The binder covers a largely acidic surface of archaeal large ribosomal subunit protein eL31, where exposed hydrophobic side chains lie among glutamates on a strand and the helix that follows it.

Target sequence: MEETEDITEERTYTVPLAKAYLRPPNKRARRAITLLKQFFARHMKPEELIILPEVNEYIFERGMVKPPRKVKIRATKSLEGVVTLYLTY

Starting minibinder, 66 residues: DEEERLIRLLVREVRRTMSPAEWRGISRSTFLTAFYKVLKREVGASEGRRIVRRNMRLILRIKAQQ

Predicted starting complex, target first:
Amino acid sequence: MEETEDITEERTYTVPLAKAYLRPPNKRARRAITLLKQFFARHMKPEELIILPEVNEYIFERGMVKPPRKVKIRATKSLEGVVTLYLTY
Amino acid sequence: DEEERLIRLLVREVRRTMSPAEWRGISRSTFLTAFYKVLKREVGASEGRRIVRRNMRLILRIKAQQ
């Protein structure tokens, strides 16, 4: 069985998350995730968005109150429109 | 092979942590996070990240078969 999806796009973005700090402290990291999702919805128009656990780990590594103000992401898009987000530098 | 056998075992372990309704409704992203947490306990963070990156489609396929 052939498992390889054809990747049609690969792009690297620095995603601004500082607007998460406009929310109450205990909701900031969840807002950062929402901002990340909104960013890729606009820029790559995915049929489905898969956020790898490494990205979540980075956003939550200092707790709910102190998400990073930006995150560098390598994003791939498949022929089927599945966008996958990898943590990068 | 051994890596696929580990993946199948750990997908089943994750399934046991939730109800059938939760299992059917969980997003791929949330499932991968839960899977990674169990995998990390078995092989550590660094190897766990490599396994998920290398096997994402296989992990999701095995989940769908459950």
């Amino acid at each position: 069985m052939e498992e390889t999806e054809d990747i049609t796009e690969e792009r690297t973005y620095t995603v601004p998350l500082a607007k998460a700090y406009l929310r109450p402290p205990n909701k900031r990291a969840r807002r950062a995730i929402t901002l990340l999702k909104q960013f890729f919805a606009r820029h790559m128009k995915p049929e489905e968005l898969i956020i790898l656990p490494e990205v979540n780990e980075y956003i939550f590594e200092r707790g709910m109150v102190k998400p990073p103000r930006k995150v560098k992401i390598r994003a791939t898009k498949s022929l089927e429109g599945v966008v996958t987000l990898y943590l990068t530098y | 092979d051994e890596e696929e056998r580990l993946i199948r075992l750990l997908v089943r372990e994750v399934r046991r942590t939730m109800s059938p309704a939760e299992w059917r409704g969980i997003s791929r992203s949330t499932f991968l996070t839960a899977f990674y947490k169990v995998l990390k306990r078995e092989v550590g963070a660094s190897e766990g990240r490599r396994i998920v990156r290398r096997n994402m489609r296989l992990i999701l396929r095995i989940k769908a078969q459950q």

The binder's third helix runs along the target from Glu48 to Glu57, while its fourth meets target Leu52, Glu54, Glu57 and the strand around Tyr86. All structures here, and all gains or losses of binding, are computed rather than measured. Each round modifies the baseline, the best design so far.

## Round 1: positions 29 and 57

This round puts leucine in place of Ser29 and serine in place of Arg57. Predicted outcome: a large loss of affinity. Binder Ser29 hydrogen-bonds to the backbone of target Ile51, which leucine's side chain cannot do, while Arg57 only grazes the target. Losing that bond is a plausible cause, but the variant cannot be placed reliably.

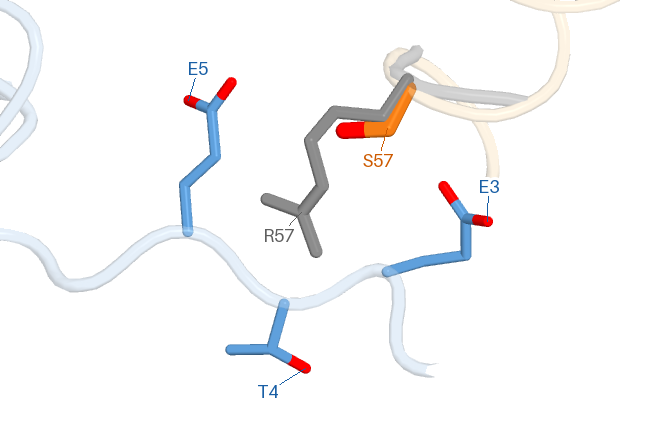
Serine (orange) in place of Arg57 (gray), overlaid on the baseline pose beside target Glu3, Thr4 and Glu5 (blue). These views use one predicted model apiece and draw its polar contacts as dashes; only those that persist from model to model count as bonds in the text.

## Round 2: positions 49, 52 and 53

The variant with alanine in place of Arg49, phenylalanine in place of Val52 and glutamine in place of Arg53 is dropped; it is predicted to bind far worse. No dependable pose emerges. Removing the arginines' salt bridges to target Glu57 and Glu54 probably hurts, and the bulky phenylalanine may contribute.

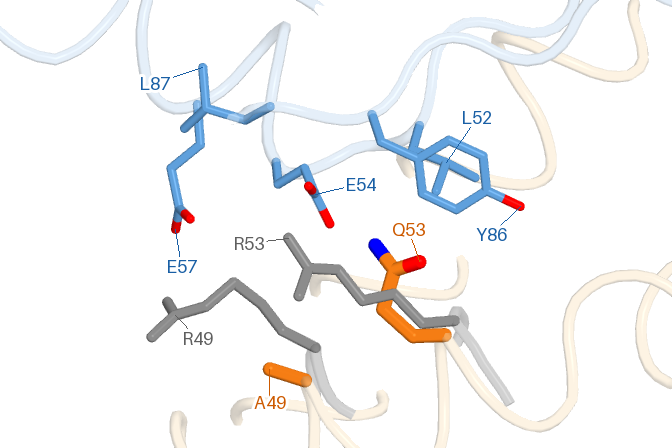
Binder Gln53 and Ala49, overlaid on the baseline pose near target Glu54, Glu57 and Tyr86.

## Round 3: positions 57 and 61

Carrying leucine in place of Arg57 and histidine in place of Arg61, the binder roughly matches the baseline in predicted affinity. The pose shifts, and neither new residue keeps a target contact. The arginines had little contact to lose, which may explain the tie. The baseline stays.

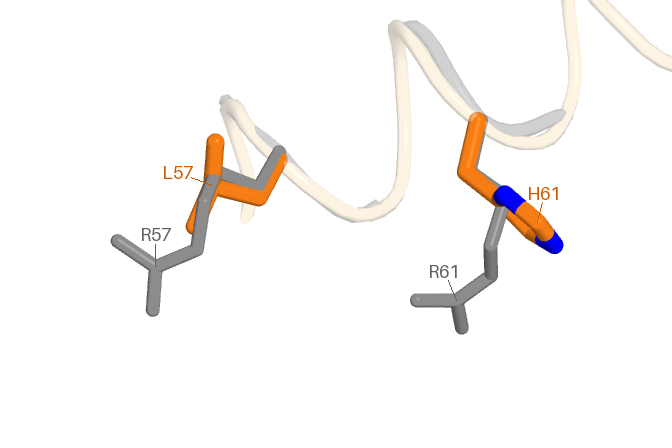
Binder Leu57 and His61, with the old binder overlaid on the new pose.

## Round 4: positions 49 and 53

Next come glutamine in place of Arg49 and lysine in place of Arg53. Predicted outcome: a loss of affinity. Glutamine gives up the salt bridge to target Glu57. Lysine still pairs with target Glu54 but loses arginine's packing against Tyr86 and its bond to the Leu87 backbone, hinting that charge is only part of arginine's job.

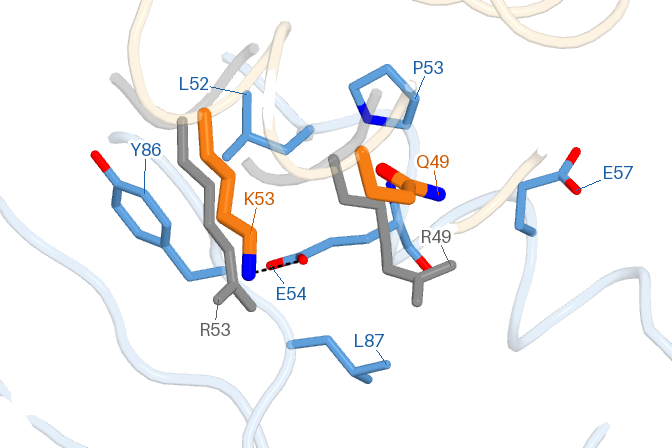
Binder Lys53 and Gln49 near target Glu54, Glu57, Tyr86 and Leu87.

## Round 5: positions 33 and 56

The variant with asparagine in place of Thr33 and isoleucine in place of Met56 is a keeper; predicted to bind better, it becomes the baseline. Isoleucine stays against target Leu52 and trades Thr84 for Tyr86, and binder Arg57 now reaches target Glu2. Asparagine loses threonine's hydrogen bond to target Asn56. Better hydrophobic packing may outweigh that loss, though neither change is tested alone.

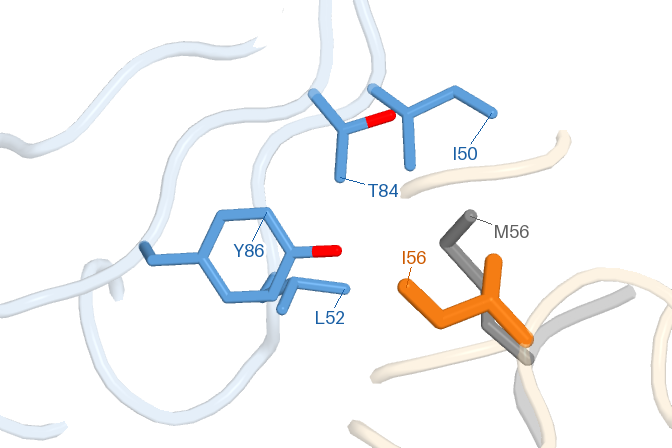
Binder Ile56 among target Ile50, Leu52, Thr84 and Tyr86.

## Round 6: positions 53 and 61

Carrying glutamate in place of Arg53 and tyrosine in place of Arg61, the binder forms a far weaker predicted interaction than the baseline. Its placement is uncertain. Binder Arg61 was marginal, so the likelier cause is an acid replacing the salt-bridge partner of target Glu54.

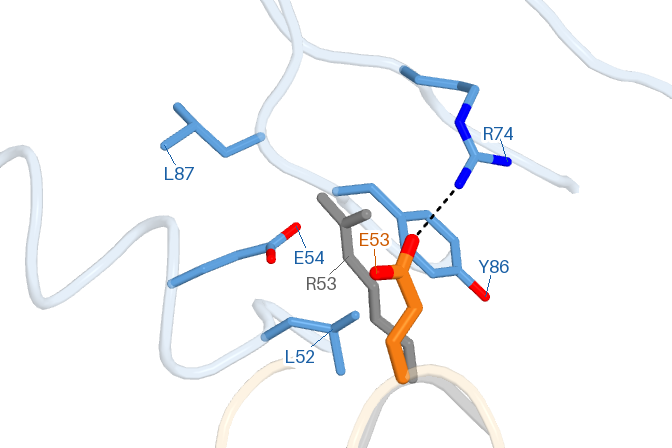
Binder Glu53 near target Glu54, Arg74 and Tyr86.

## Round 7: positions 49 and 57

The changes are asparagine in place of Arg49 and histidine in place of Arg57. Predicted outcome: lower affinity. Salt bridges to target Glu57 and Glu5 disappear, and binder Ile56 leaves target Tyr86. A new hydrogen bond from binder Asn33 to target Asn56 apparently cannot compensate.

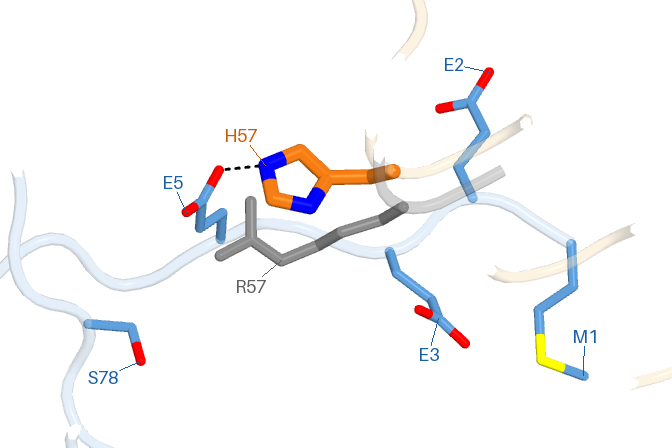
Binder His57 near target Glu2, Glu3 and Glu5.

## Round 8: positions 28, 56 and 57

The variant with proline in place of Arg28, methionine in place of Ile56 and glutamine in place of Arg57 brings no clear predicted gain or loss, and is not kept. Salt bridges to target Glu48 and Glu5 go. New contacts may offset them: proline meets target Ile50, binder Val52 meets target Pro53, and binder Asn33 bonds to target Asn56.

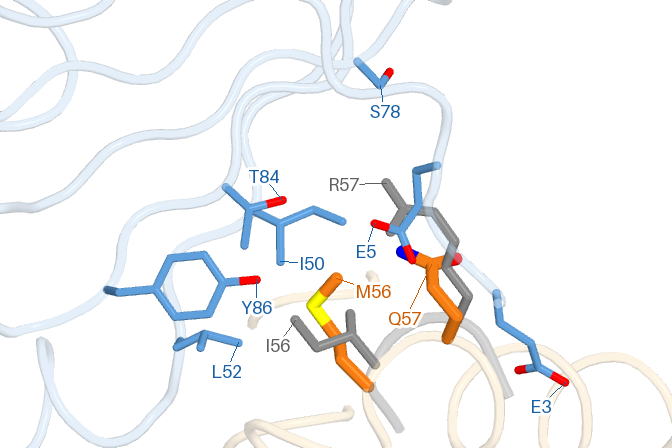
Binder Gln57 and Met56 near target Glu5, Leu52 and Thr84.

## Round 9: positions 29, 57 and 61

Carrying leucine in place of Ser29, lysine in place of Arg57 and methionine in place of Arg61, the binder is expected to hold far more weakly than the baseline. No trustworthy pose results. Lysine preserves the positive charge, so suspicion again falls on losing serine's bond to target Ile51.

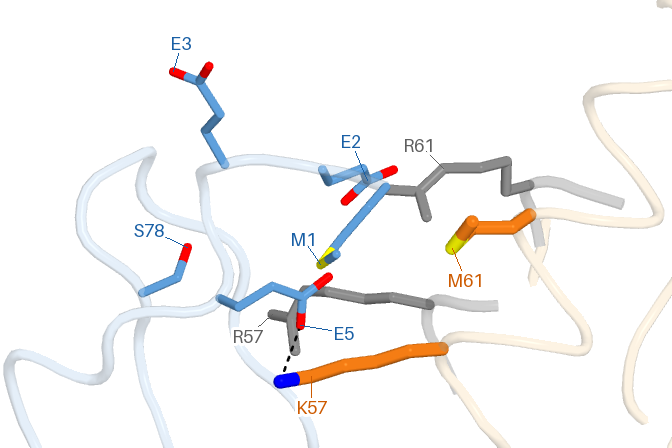
Binder Lys57 and Met61 near target Met1, Glu2 and Glu5.

## Round 10: positions 28, 53 and 58

This round puts valine in place of Arg28, asparagine in place of Arg53 and valine in place of Leu58. Predicted outcome: a steep fall in affinity. The variant has no settled pose, perhaps because target Glu48 and Glu54 lose their salt-bridge partners together.

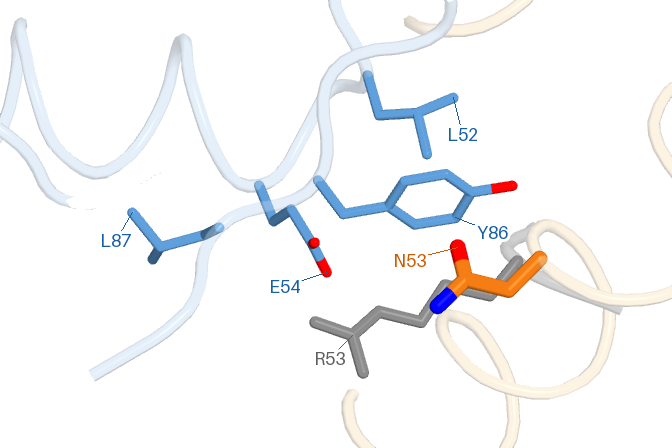
Binder Asn53 near target Glu54, Tyr86 and Leu87.

## Round 11: positions 53 and 56

The variant with asparagine in place of Arg53 and valine in place of Ile56 is dropped; its computed binding is weaker. Asparagine hydrogen-bonds to target Glu54 and valine still meets target Leu52, but neither packs against Tyr86. Shorter reach and the missing charge probably both matter.

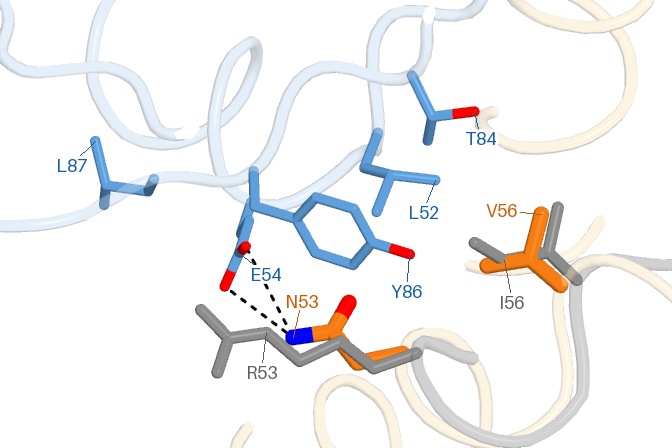
Binder Asn53 and Val56 near target Leu52, Glu54 and Tyr86.

## Round 12: positions 21 and 28

Carrying glycine in place of Ala21 and asparagine in place of Arg28, the binder forms a stronger predicted interaction and becomes the baseline. A hydrogen bond replaces the salt bridge to target Glu48, while glycine makes no lasting contact. Elsewhere, some packing against target Glu57 and Glu2 is lost, and binder Arg53 sits near the like-charged target Arg74. These contacts do not explain the gain.

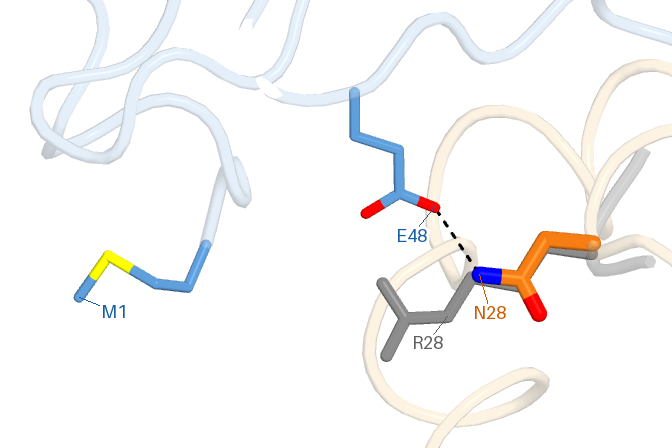
Binder Asn28 near target Met1 and Glu48.

## Round 13: positions 1 and 29

Next come serine in place of Asp1 and proline in place of Ser29. Predicted outcome: much lower affinity. The binder cannot be positioned with confidence. Its first residue had no stable contact, so proline is the likelier cause: it lacks the hydroxyl for bonding to target Ile51 and may distort the helix.

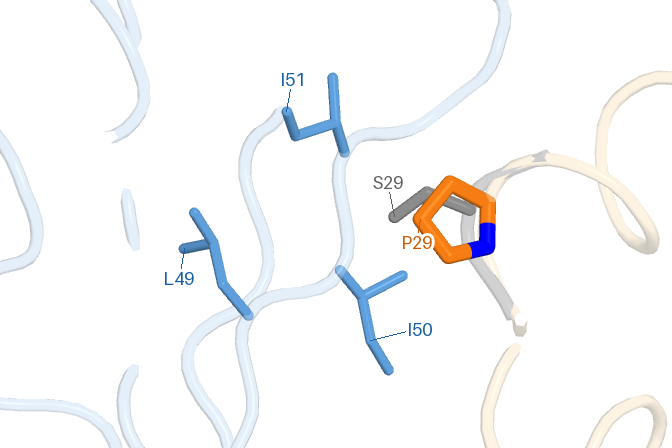
Binder Pro29 beside target Leu49, Ile50 and Ile51.

## Round 14: positions 32 and 60

The variant with phenylalanine in place of Leu32 and alanine in place of Leu60 is dropped; its modelled binding is far worse. No reliable complex results. The aromatic ring may be too large for leucine's spot against target Pro53, while alanine may forfeit a light contact with target Ile50.

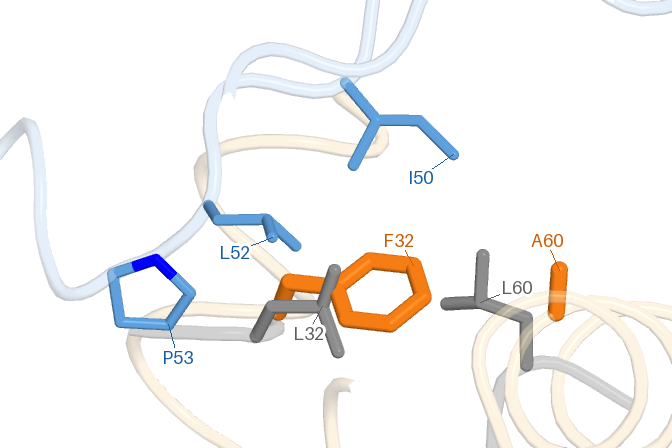
Binder Phe32 and Ala60 near target Ile50, Leu52 and Pro53.

## Round 15: positions 1, 2 and 30

Carrying serine in place of Asp1, arginine in place of Glu2 and aspartate in place of Thr30, the binder is predicted to hold more tightly and becomes the baseline. None of these positions touches the target consistently, before or after. A more positive net charge might suit the acidic surface, but the contacts offer no explanation.

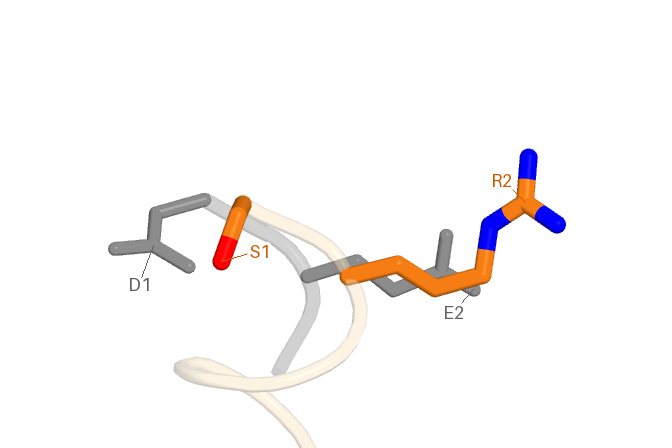
Serine in place of Asp1 and arginine in place of Glu2 on the binder.

## Round 16: positions 28 and 49

The changes are histidine in place of Asn28 and glutamate in place of Arg49. Predicted outcome: about the same affinity, so the baseline stays. Histidine keeps the hydrogen bond to target Glu48. Glutamate brings a like charge near target Glu54, but the arginine it replaces no longer bridges to target Glu57, and binder Tyr36 regains packing there, which may soften the cost.

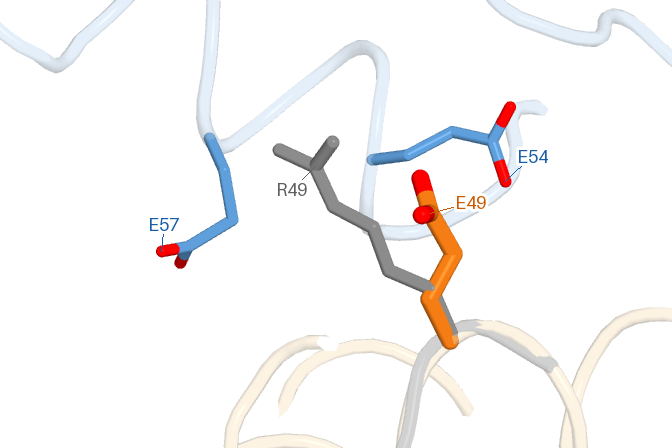
Binder Glu49 near target Glu54 and Glu57.

## Round 17: positions 49 and 61

The variant with glutamate in place of Arg49 and valine in place of Arg61 is dropped; it is predicted to bind worse. Glutamate again sits by target Glu54 and binder Tyr36 regains its packing, while valine loses a faint contact with target Glu2. Removing a second positive charge may explain the difference from round 16, though position 28 differs too.

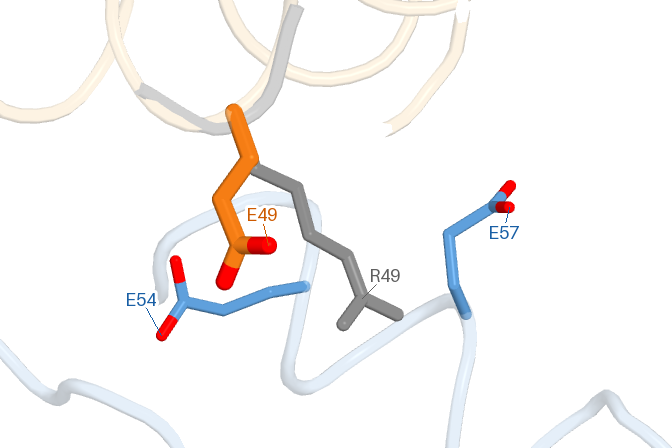
Glutamate in place of binder Arg49, beside target Glu54 and Glu57.

## The resulting design

The best design comes from round 15 and retains the changes of rounds 5 and 12. It is predicted to bind far better than the start, with a confidently modelled interface.

Final sequence: SREERLIRLLVREVRRTMSPGEWRGISNSDFLNAFYKVLKREVGASEGRRIVRRNIRLILRIKAQQ

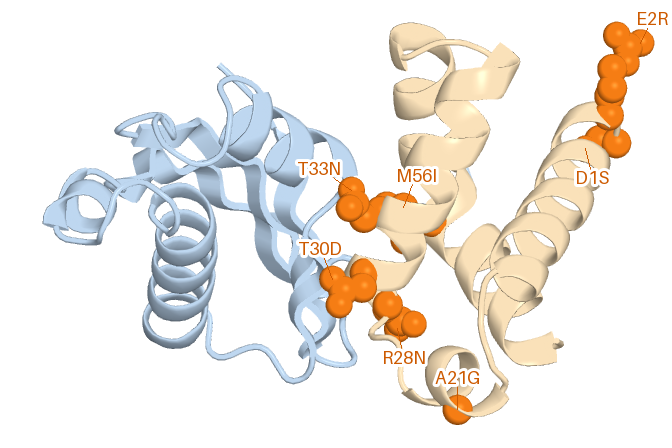
The final complex, with the target pale blue, the binder pale orange and changed side chains as orange spheres.

On the binder's third helix, the predictions favor a small hydrogen-bonding serine at 29 against the backbone of target Leu49 and Ile51. Binder Leu32 and Tyr36 cover target Pro53, and a neutral hydrogen-bond donor at 28 suffices for target Glu48. Binder Lys40 pairs with target Glu57, though it and Tyr36 are never varied.

On the fourth helix, they favor arginine at 53, which reaches target Glu54, Tyr86 and Leu87 at once, and a hydrophobic residue such as isoleucine at 56, spanning target Leu52 and Tyr86. Arginines at 49 and 57 suit the nearby glutamates but appear more replaceable.

Because changes always come in groups, these preferences are inferences. The predictions argue against replacing binder Ser29 or Arg53, against enlarging Leu32 while trimming Leu60, and generally against removing several salt bridges without adding contacts in return.